Client: How does a nanobody grip a mostly helical surface where acidic and basic side chains crowd around a few hydrophobic ones? My target is a Tsi6 domain-containing protein from Pseudomonas.

Target sequence: MKPTTPLEYVDKALALAIDRQNRIPGFPVYATVIDQLKYIRAVFDGTEKDKSKLHRLTIGTIAAKEFEPTDEALAVALLHVYYIAEQSANGLKIRLPGEK

Starting nanobody: QVQLQESGGGLVQAGGSLRLSCTTSGLTLSNAYLSWFRQAPGEEREFVGAISGSTGGTDYADSVKGRFTISRDNAKNTFYLQMNSLKTEDTAVYYCAALQEDPSNSFLIELYWGQGTQVTVSS

Co-folded model of the target and the binder:
Amino acid sequence: MKPTTPLEYVDKALALAIDRQNRIPGFPVYATVIDQLKYIRAVFDGTEKDKSKLHRLTIGTIAAKEFEPTDEALAVALLHVYYIAEQSANGLKIRLPGEK
Amino acid sequence: QVQLQESGGGLVQAGGSLRLSCTTSGLTLSNAYLSWFRQAPGEEREFVGAISGSTGGTDYADSVKGRFTISRDNAKNTFYLQMNSLKTEDTAVYYCAALQEDPSNSFLIELYWGQGTQVTVSS
């Protein structure tokens, strides 16, 4: 796959989500997604030490329910981040999407 | 203030090449996630590709893989989109964008946009 680090996956998802929010600023789901992505980003770059919220992420459900039928690029980006974040939450060695 | 400006757009024959430039001011390229988007008439804006300012890692939409290459020149505060083997379906307004943390607060992340440049690929 194209991104080579967990942080690059998050930054791709952030760029997409912020672009969508800029085009439809009244849809509150984008703000929810962006807030979670910023938290995940801070965990991945080491500035956030409290990893407990990784167990309560909703971006995977949001990707499947809101975006998979309407915004495949954003849905895939969110699912990639969720896949990485879930491994981090469980203390696993991180595998990037497509490394299996 | 952060500013981005695209240049290099124009008319090109199918199979041809173009190189777009995005000149930036007010940001540090090595701290940014630098991306290209495009929007065809009647279509939604779509991701084309990106380069990580910190790692140099690149990412491309499936539709442009193998034909487009993103690069950067930190000394010139500029990043580029090299477009080869152009197809009529590549016709669009191309936008550069930069995602960067606010230098005073890493939780303040902003996405900055250029004004767009037209690329027209004729058969």
């Amino acid at each position: 796959m194209k991104p080579t680090t967990p942080l690059e996956y998050v930054d791709k998802a952030l760029a997409l989500a912020i672009d969508r929010q800029n085009r439809i600023p009244g849809f509150p789901v984008y703000a929810t997604v962006i807030d979670q992505l910023k938290y995940i980003r801070a965990v991945f770059d080491g500035t956030e030490k409290d990893k407990s919220k990784l167990h309560r992420l909703t971006i995977g459900t949001i990707a499947a329910k809101e975006f998979e039928p309407t915004d495949e690029a954003l849905a895939v980006a969110l699912l990639h981040v969720y896949y990485i974040a879930e491994q981090s939450a469980n203390g696993l060695k991180i595998r990037l999407p497509g490394e299996k | 203030q952060v500013q981005l400006q695209e240049s290099g757009g124009g008319l090109v024959q199918a199979g041809g090449s173009l190189r777009l430039s995005c000149t930036t001011s007010g940001l540090t390229l090595s701290n940014a996630y630098l991306s290209w988007f495009r929007q065809a008439p009647g279509e939604e804006r779509e991701f084309v590709g990106a380069i990580s300012g910190s790692t140099g890692g690149t990412d491309y939409a499936d539709s442009v893989k193998g034909r487009f290459t993103i690069s950067r020149d930190n000394a010139k505060n500029t990043f580029y989109l090299q477009m080869n083997s152009l197809k009529t379906e590549d016709t669009a307004v191309y936008y550069c964008a930069a995602l960067q943390e606010d230098p005073s607060n890493s939780f303040l992340i902003e996405l900055y946009w250029g004004q767009g440049t037209q690329v027209t690929v004729s058969s």

Consultant: It has to cover the nonpolar patches while accommodating charges of both signs. All structures and binding changes here are a model's predictions, not observations. Numbering runs sequentially along each chain, with no antibody scheme.

Client: What does the binder change T55V do, in CDR2?

Consultant: It is predicted to weaken binding sharply. T55 hydrogen-bonds to the target's E8, and with valine the model finds no reliable pose. Valine is similar in size but has no hydroxyl, so that bond probably matters. The starting design remains the running best.

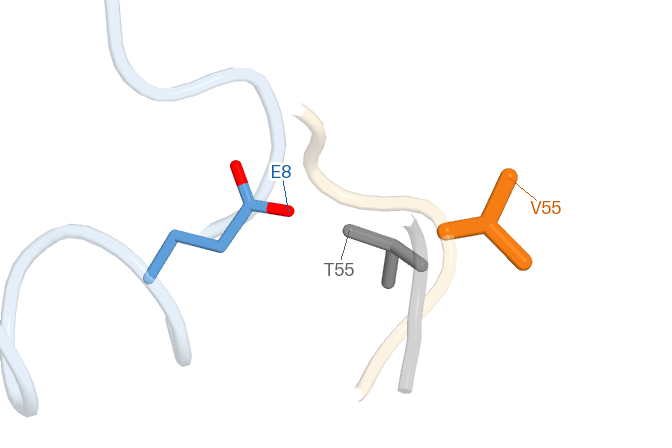
T55V beside the target's E8, overlaid on the earlier pose, with the old side chain gray, the new one orange and target residues blue. Dashes in these pictures mark polar contacts in a single prediction; the text follows the consensus of the predictions, so the two can differ.

Client: What about D59R in CDR2 with E101D in CDR3?

Consultant: Predicted affinity falls steeply. D59 lies against the target's K2 and P3 and forms a salt bridge with K12, while E101 pairs with the target's R41. This candidate has no dependable pose. Arginine could repel the lysines and aspartate shortens the reach to R41, but the effects cannot be separated.

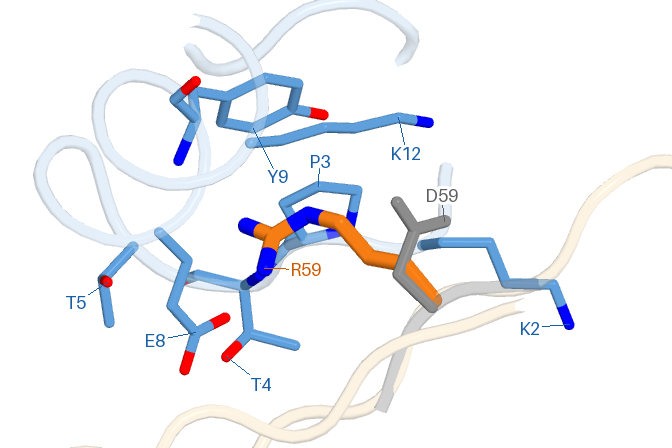
D59R overlaid on the earlier pose, near the target's K2, P3 and K12.

Client: And S52R with G57Y, both in CDR2?

Consultant: The pair is predicted to impair binding severely. S52 rests against the target's E8, which G57 only grazes. Arginine might seem a natural partner for glutamate, yet no convincing complex emerges. Two bulky replacements may crowd this corner.

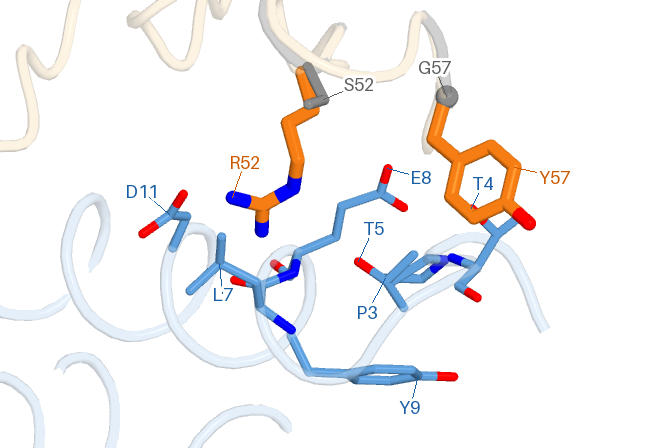
S52R and G57Y overlaid on the earlier pose, near the target's T4 and E8.

Client: How does Y33R in CDR1 fare alongside D59T?

Consultant: Predicted affinity drops a long way. Y33 lies across the target's D11, K12 and A15, and the model cannot place the altered binder with confidence. The candidate gives up both an aromatic ring and the acid that pairs with K12, so either loss could be responsible.

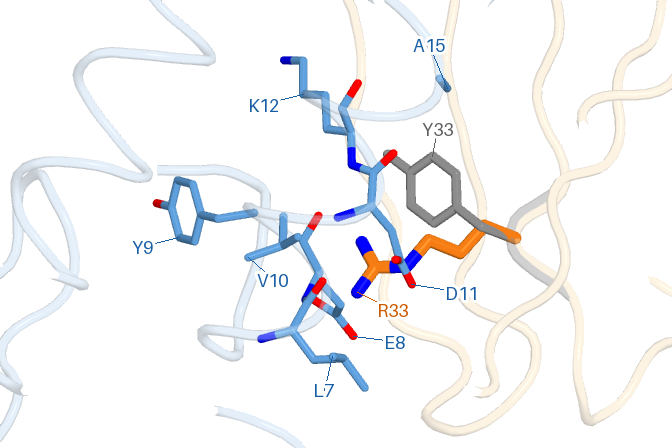
Y33R overlaid on the earlier pose, near the target's D11, K12 and A15.

Client: What happens with S104R in CDR3?

Consultant: It is predicted to strengthen binding greatly, and the candidate becomes the running best. Neither serine nor arginine keeps a steady contact with the target, so contacts do not explain the gain. An effect on loop shape or overall charge is possible.

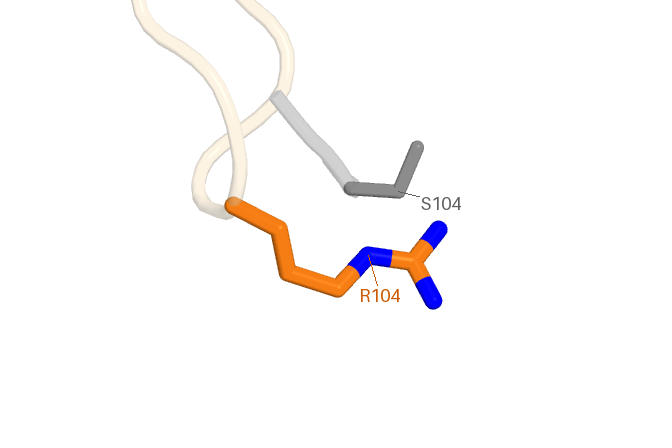
S104R, with no target residue close enough to draw.

Client: On that background, what about Y33K with L111Y in CDR3?

Consultant: Together they are predicted to weaken binding greatly. Y33 covers the target's D11, K12 and A15, and L111 fits against its A15, I18 and D19. The new pose is uncertain. Lysine puts a positive charge near K12, and tyrosine may be too large for leucine's place; either or both could hurt.

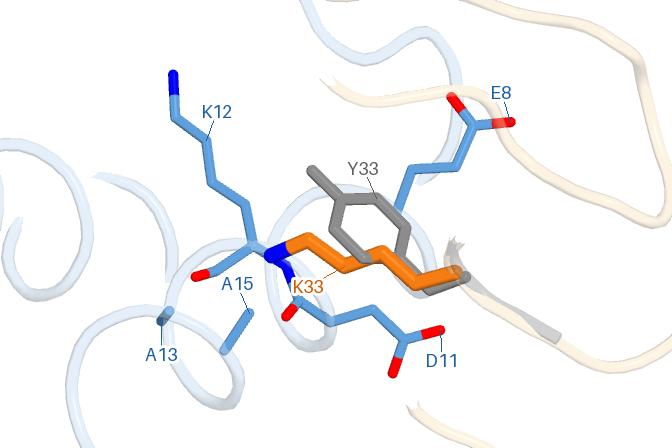
Y33K overlaid on the earlier pose, near the target's D11, K12 and A15.

Client: And L99V with S106A, both in CDR3?

Consultant: Predicted affinity falls sharply. L99 sits against the target's D11 and L14, whereas S106 only brushes its A42 and T47. No trustworthy pose results. The shorter valine may fail to reach L14, though the alanine's share is unknown.

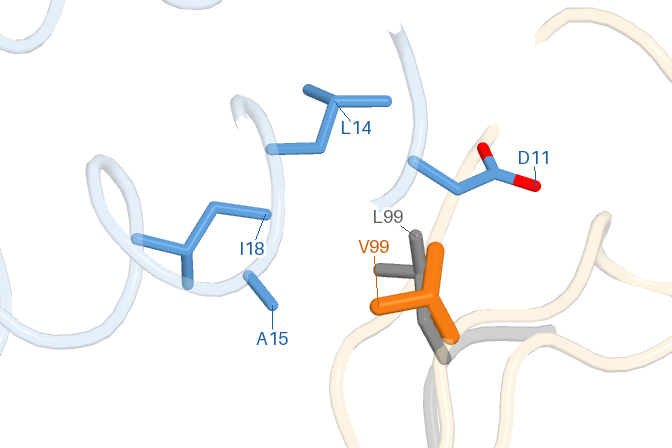
L99V with the target's D11, L14, A15 and I18.

Client: What do F107D and L108I do in the same loop?

Consultant: They are predicted to improve binding, so both join S104R in the running best. F107 leans on the target's K38 and hydrogen-bonds to it through the backbone. D107 keeps that bond without the packing, and position 108 has no steady contact either way. An acid near lysine may be favorable, but no salt bridge appears, and neither change can take the credit alone.

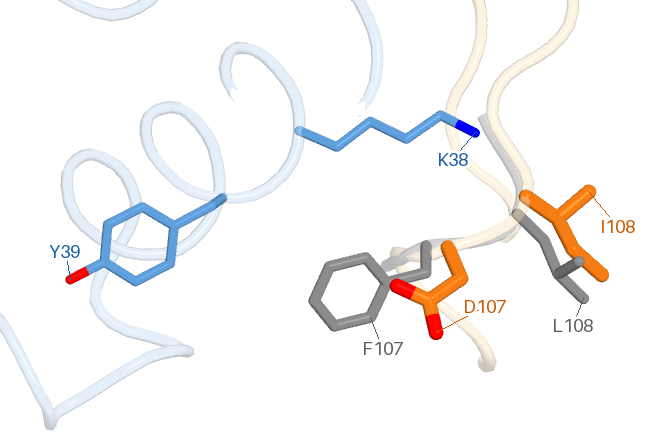
F107D and L108I with the target's K38 and Y39.

Client: How about D59W?

Consultant: This change is predicted to impair binding heavily. D59 touches the target's P3 and pairs with K12; with tryptophan, the model settles on no reliable arrangement. Losing the negative charge is a likely cause, and the large ring may add crowding.

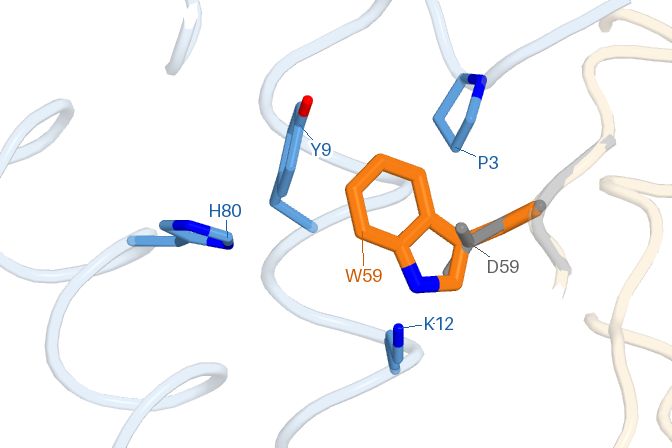
D59W overlaid on the earlier pose, near the target's P3, Y9, K12 and H80.

Client: What about E101Q?

Consultant: Predicted affinity rises, and Q101 is carried into the running best. E101 forms a salt bridge with the target's R41 but also sits close to its negatively charged D45. Neutral glutamine only skims both. Relieving the repulsion apparently outweighs losing the bridge, which shows why a charge pair must be judged with its neighbors.

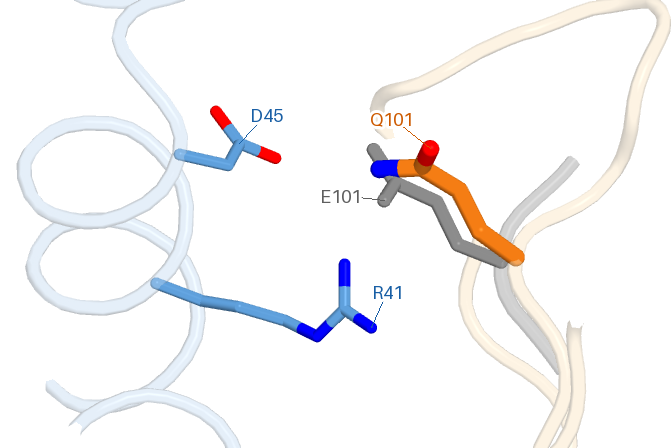
E101Q beside the target's R41 and D45.

Client: Suppose S52R is combined with Q101F?

Consultant: That is predicted to weaken binding drastically. S52 contacts the target's E8, and Q101 lies lightly by R41 and D45; the new candidate cannot be positioned confidently. Both candidates containing S52R fare badly, which hints at limited room near E8, though each carries another change.

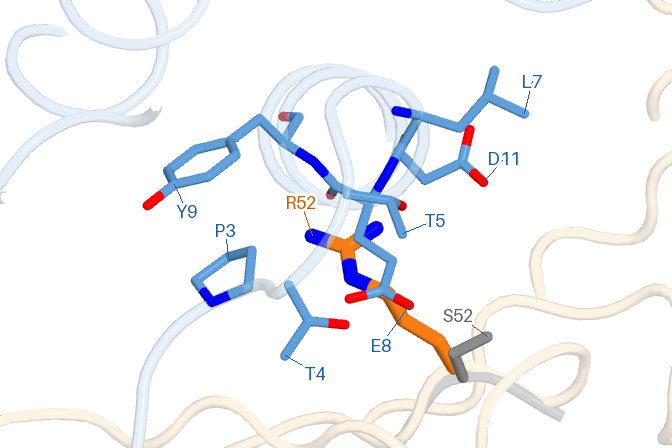
S52R overlaid on the earlier pose, near the target's T4, E8 and D11.

Client: And G57P alone?

Consultant: Predicted affinity falls a great deal. G57 grazes the target's T4 and E8, while proline makes no steady contact. The binder also loses the hydrogen bond from T55 to E8 and the packing of its framework residue Y60 on the target's M1. Proline's rigid backbone probably reshapes CDR2 and displaces these neighbors.

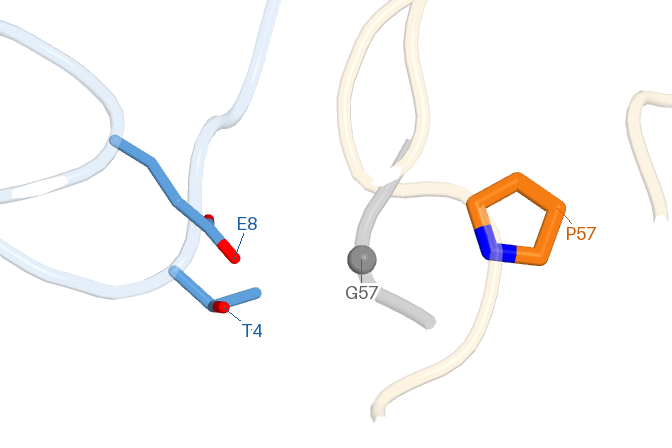
G57P near the target's T4 and E8.

Client: What about S52G with G57M?

Consultant: The combination is predicted to impair binding. M57 gains packing on the target's T4, and T55 on E8, but G52 scarcely reaches E8 and Y60 leaves M1. The added contacts seem not to repay the lost ones, although the responsibility of each change is unclear.

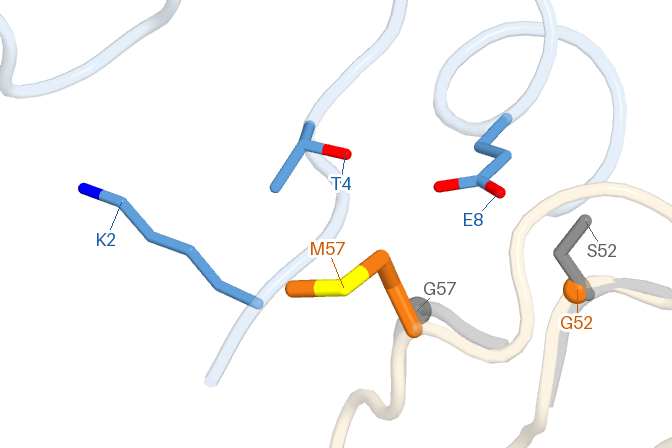
G57M and S52G with the target's K2, T4 and E8.

Client: How does T58Y in CDR2 do with Q101L?

Consultant: Predicted affinity falls. T58 lightly touches the target's M1, K2 and P3; tyrosine settles on M1, while the binder's Y60 loses it. L101 presses on the target's R41 more than glutamine does. One tyrosine may simply displace another, and leucine may suit its charged surroundings poorly.

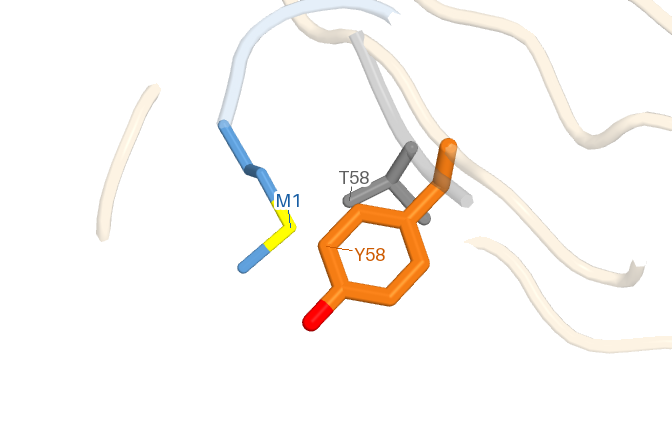
T58Y beside the target's M1.

Client: And G57Q?

Consultant: It is predicted to weaken binding. Glutamine lies against the target's T4 and E8, which glycine hardly touches, and S52 gains a hydrogen bond to E8. Yet Y60 again loses M1. Glycine's small size or backbone freedom may position this loop better than extra contacts do.

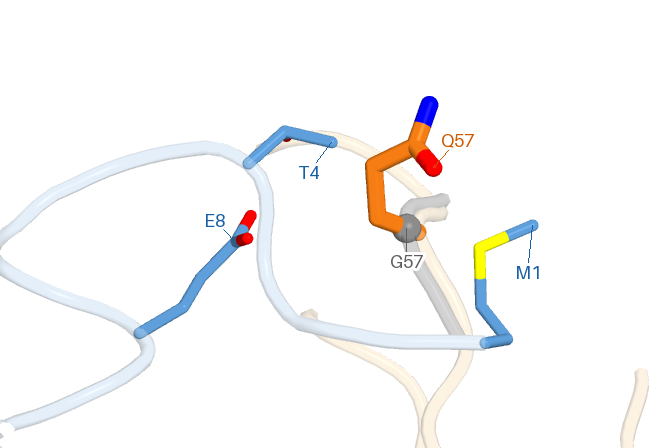
G57Q with the target's M1, T4 and E8.

Client: What does D59V do?

Consultant: Predicted affinity falls markedly. Valine still touches the target's K12, but the salt bridge and the contacts with K2 and P3 disappear, as does Y60's contact with M1. Every replacement tried here removes the acid and fares badly, suggesting that covering K12 is no substitute for pairing with its charge.

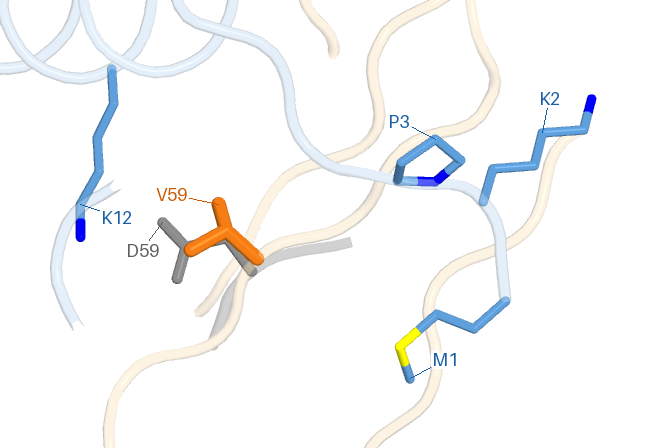
D59V with the target's M1, K2, P3 and K12.

Client: Which design comes out best overall?

Consultant: The one carrying E101Q, S104R, F107D and L108I, all in CDR3. It is predicted to improve binding greatly over the start, and its interface is modelled with confidence.

Final sequence: QVQLQESGGGLVQAGGSLRLSCTTSGLTLSNAYLSWFRQAPGEEREFVGAISGSTGGTDYADSVKGRFTISRDNAKNTFYLQMNSLKTEDTAVYYCAALQQDPRNSDIIELYWGQGTQVTVSS

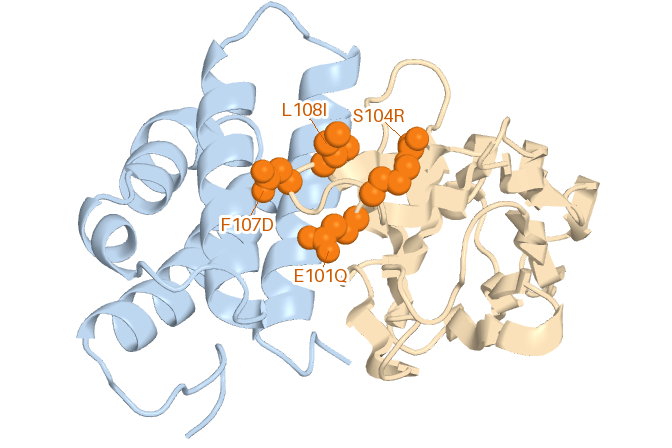
The whole final complex, with the target pale blue, the binder pale orange and side chains that differ from the start as orange spheres.

Client: So what does this target want from a binder?

Consultant: The predictions favor an acid at binder position 59 for the target's K12, and a hydroxyl at 55 for E8. These have the most direct support, along with glycine at 57. A small serine at 52 also seems to suit.

The modelled interface rests on packing too: the binder's Y33 on D11 and K12, L99 on D11 and L14, I109 on L14 and K38, and L111 on A15, I18 and D19. Aromatic at 33 and leucine at 99 and 111 look preferable, though these were changed only in pairs. From the framework, F37 meets the target's L16, F47 meets K12, Y60 meets M1 and W113 meets D19, while E44 and R45 form salt bridges with R23 and D19. None of those framework positions was varied.

In CDR3, the predictions favor neutral, polar glutamine at 101 near the target's R41 and D45, arginine at 104 for reasons the contacts leave open, and D107 with I108 as a pair. They weigh against removing the acid at 59 or the hydroxyl at 55, stiffening or crowding CDR2, and adding contacts that cost the binder's Y60 its hold on the target's M1.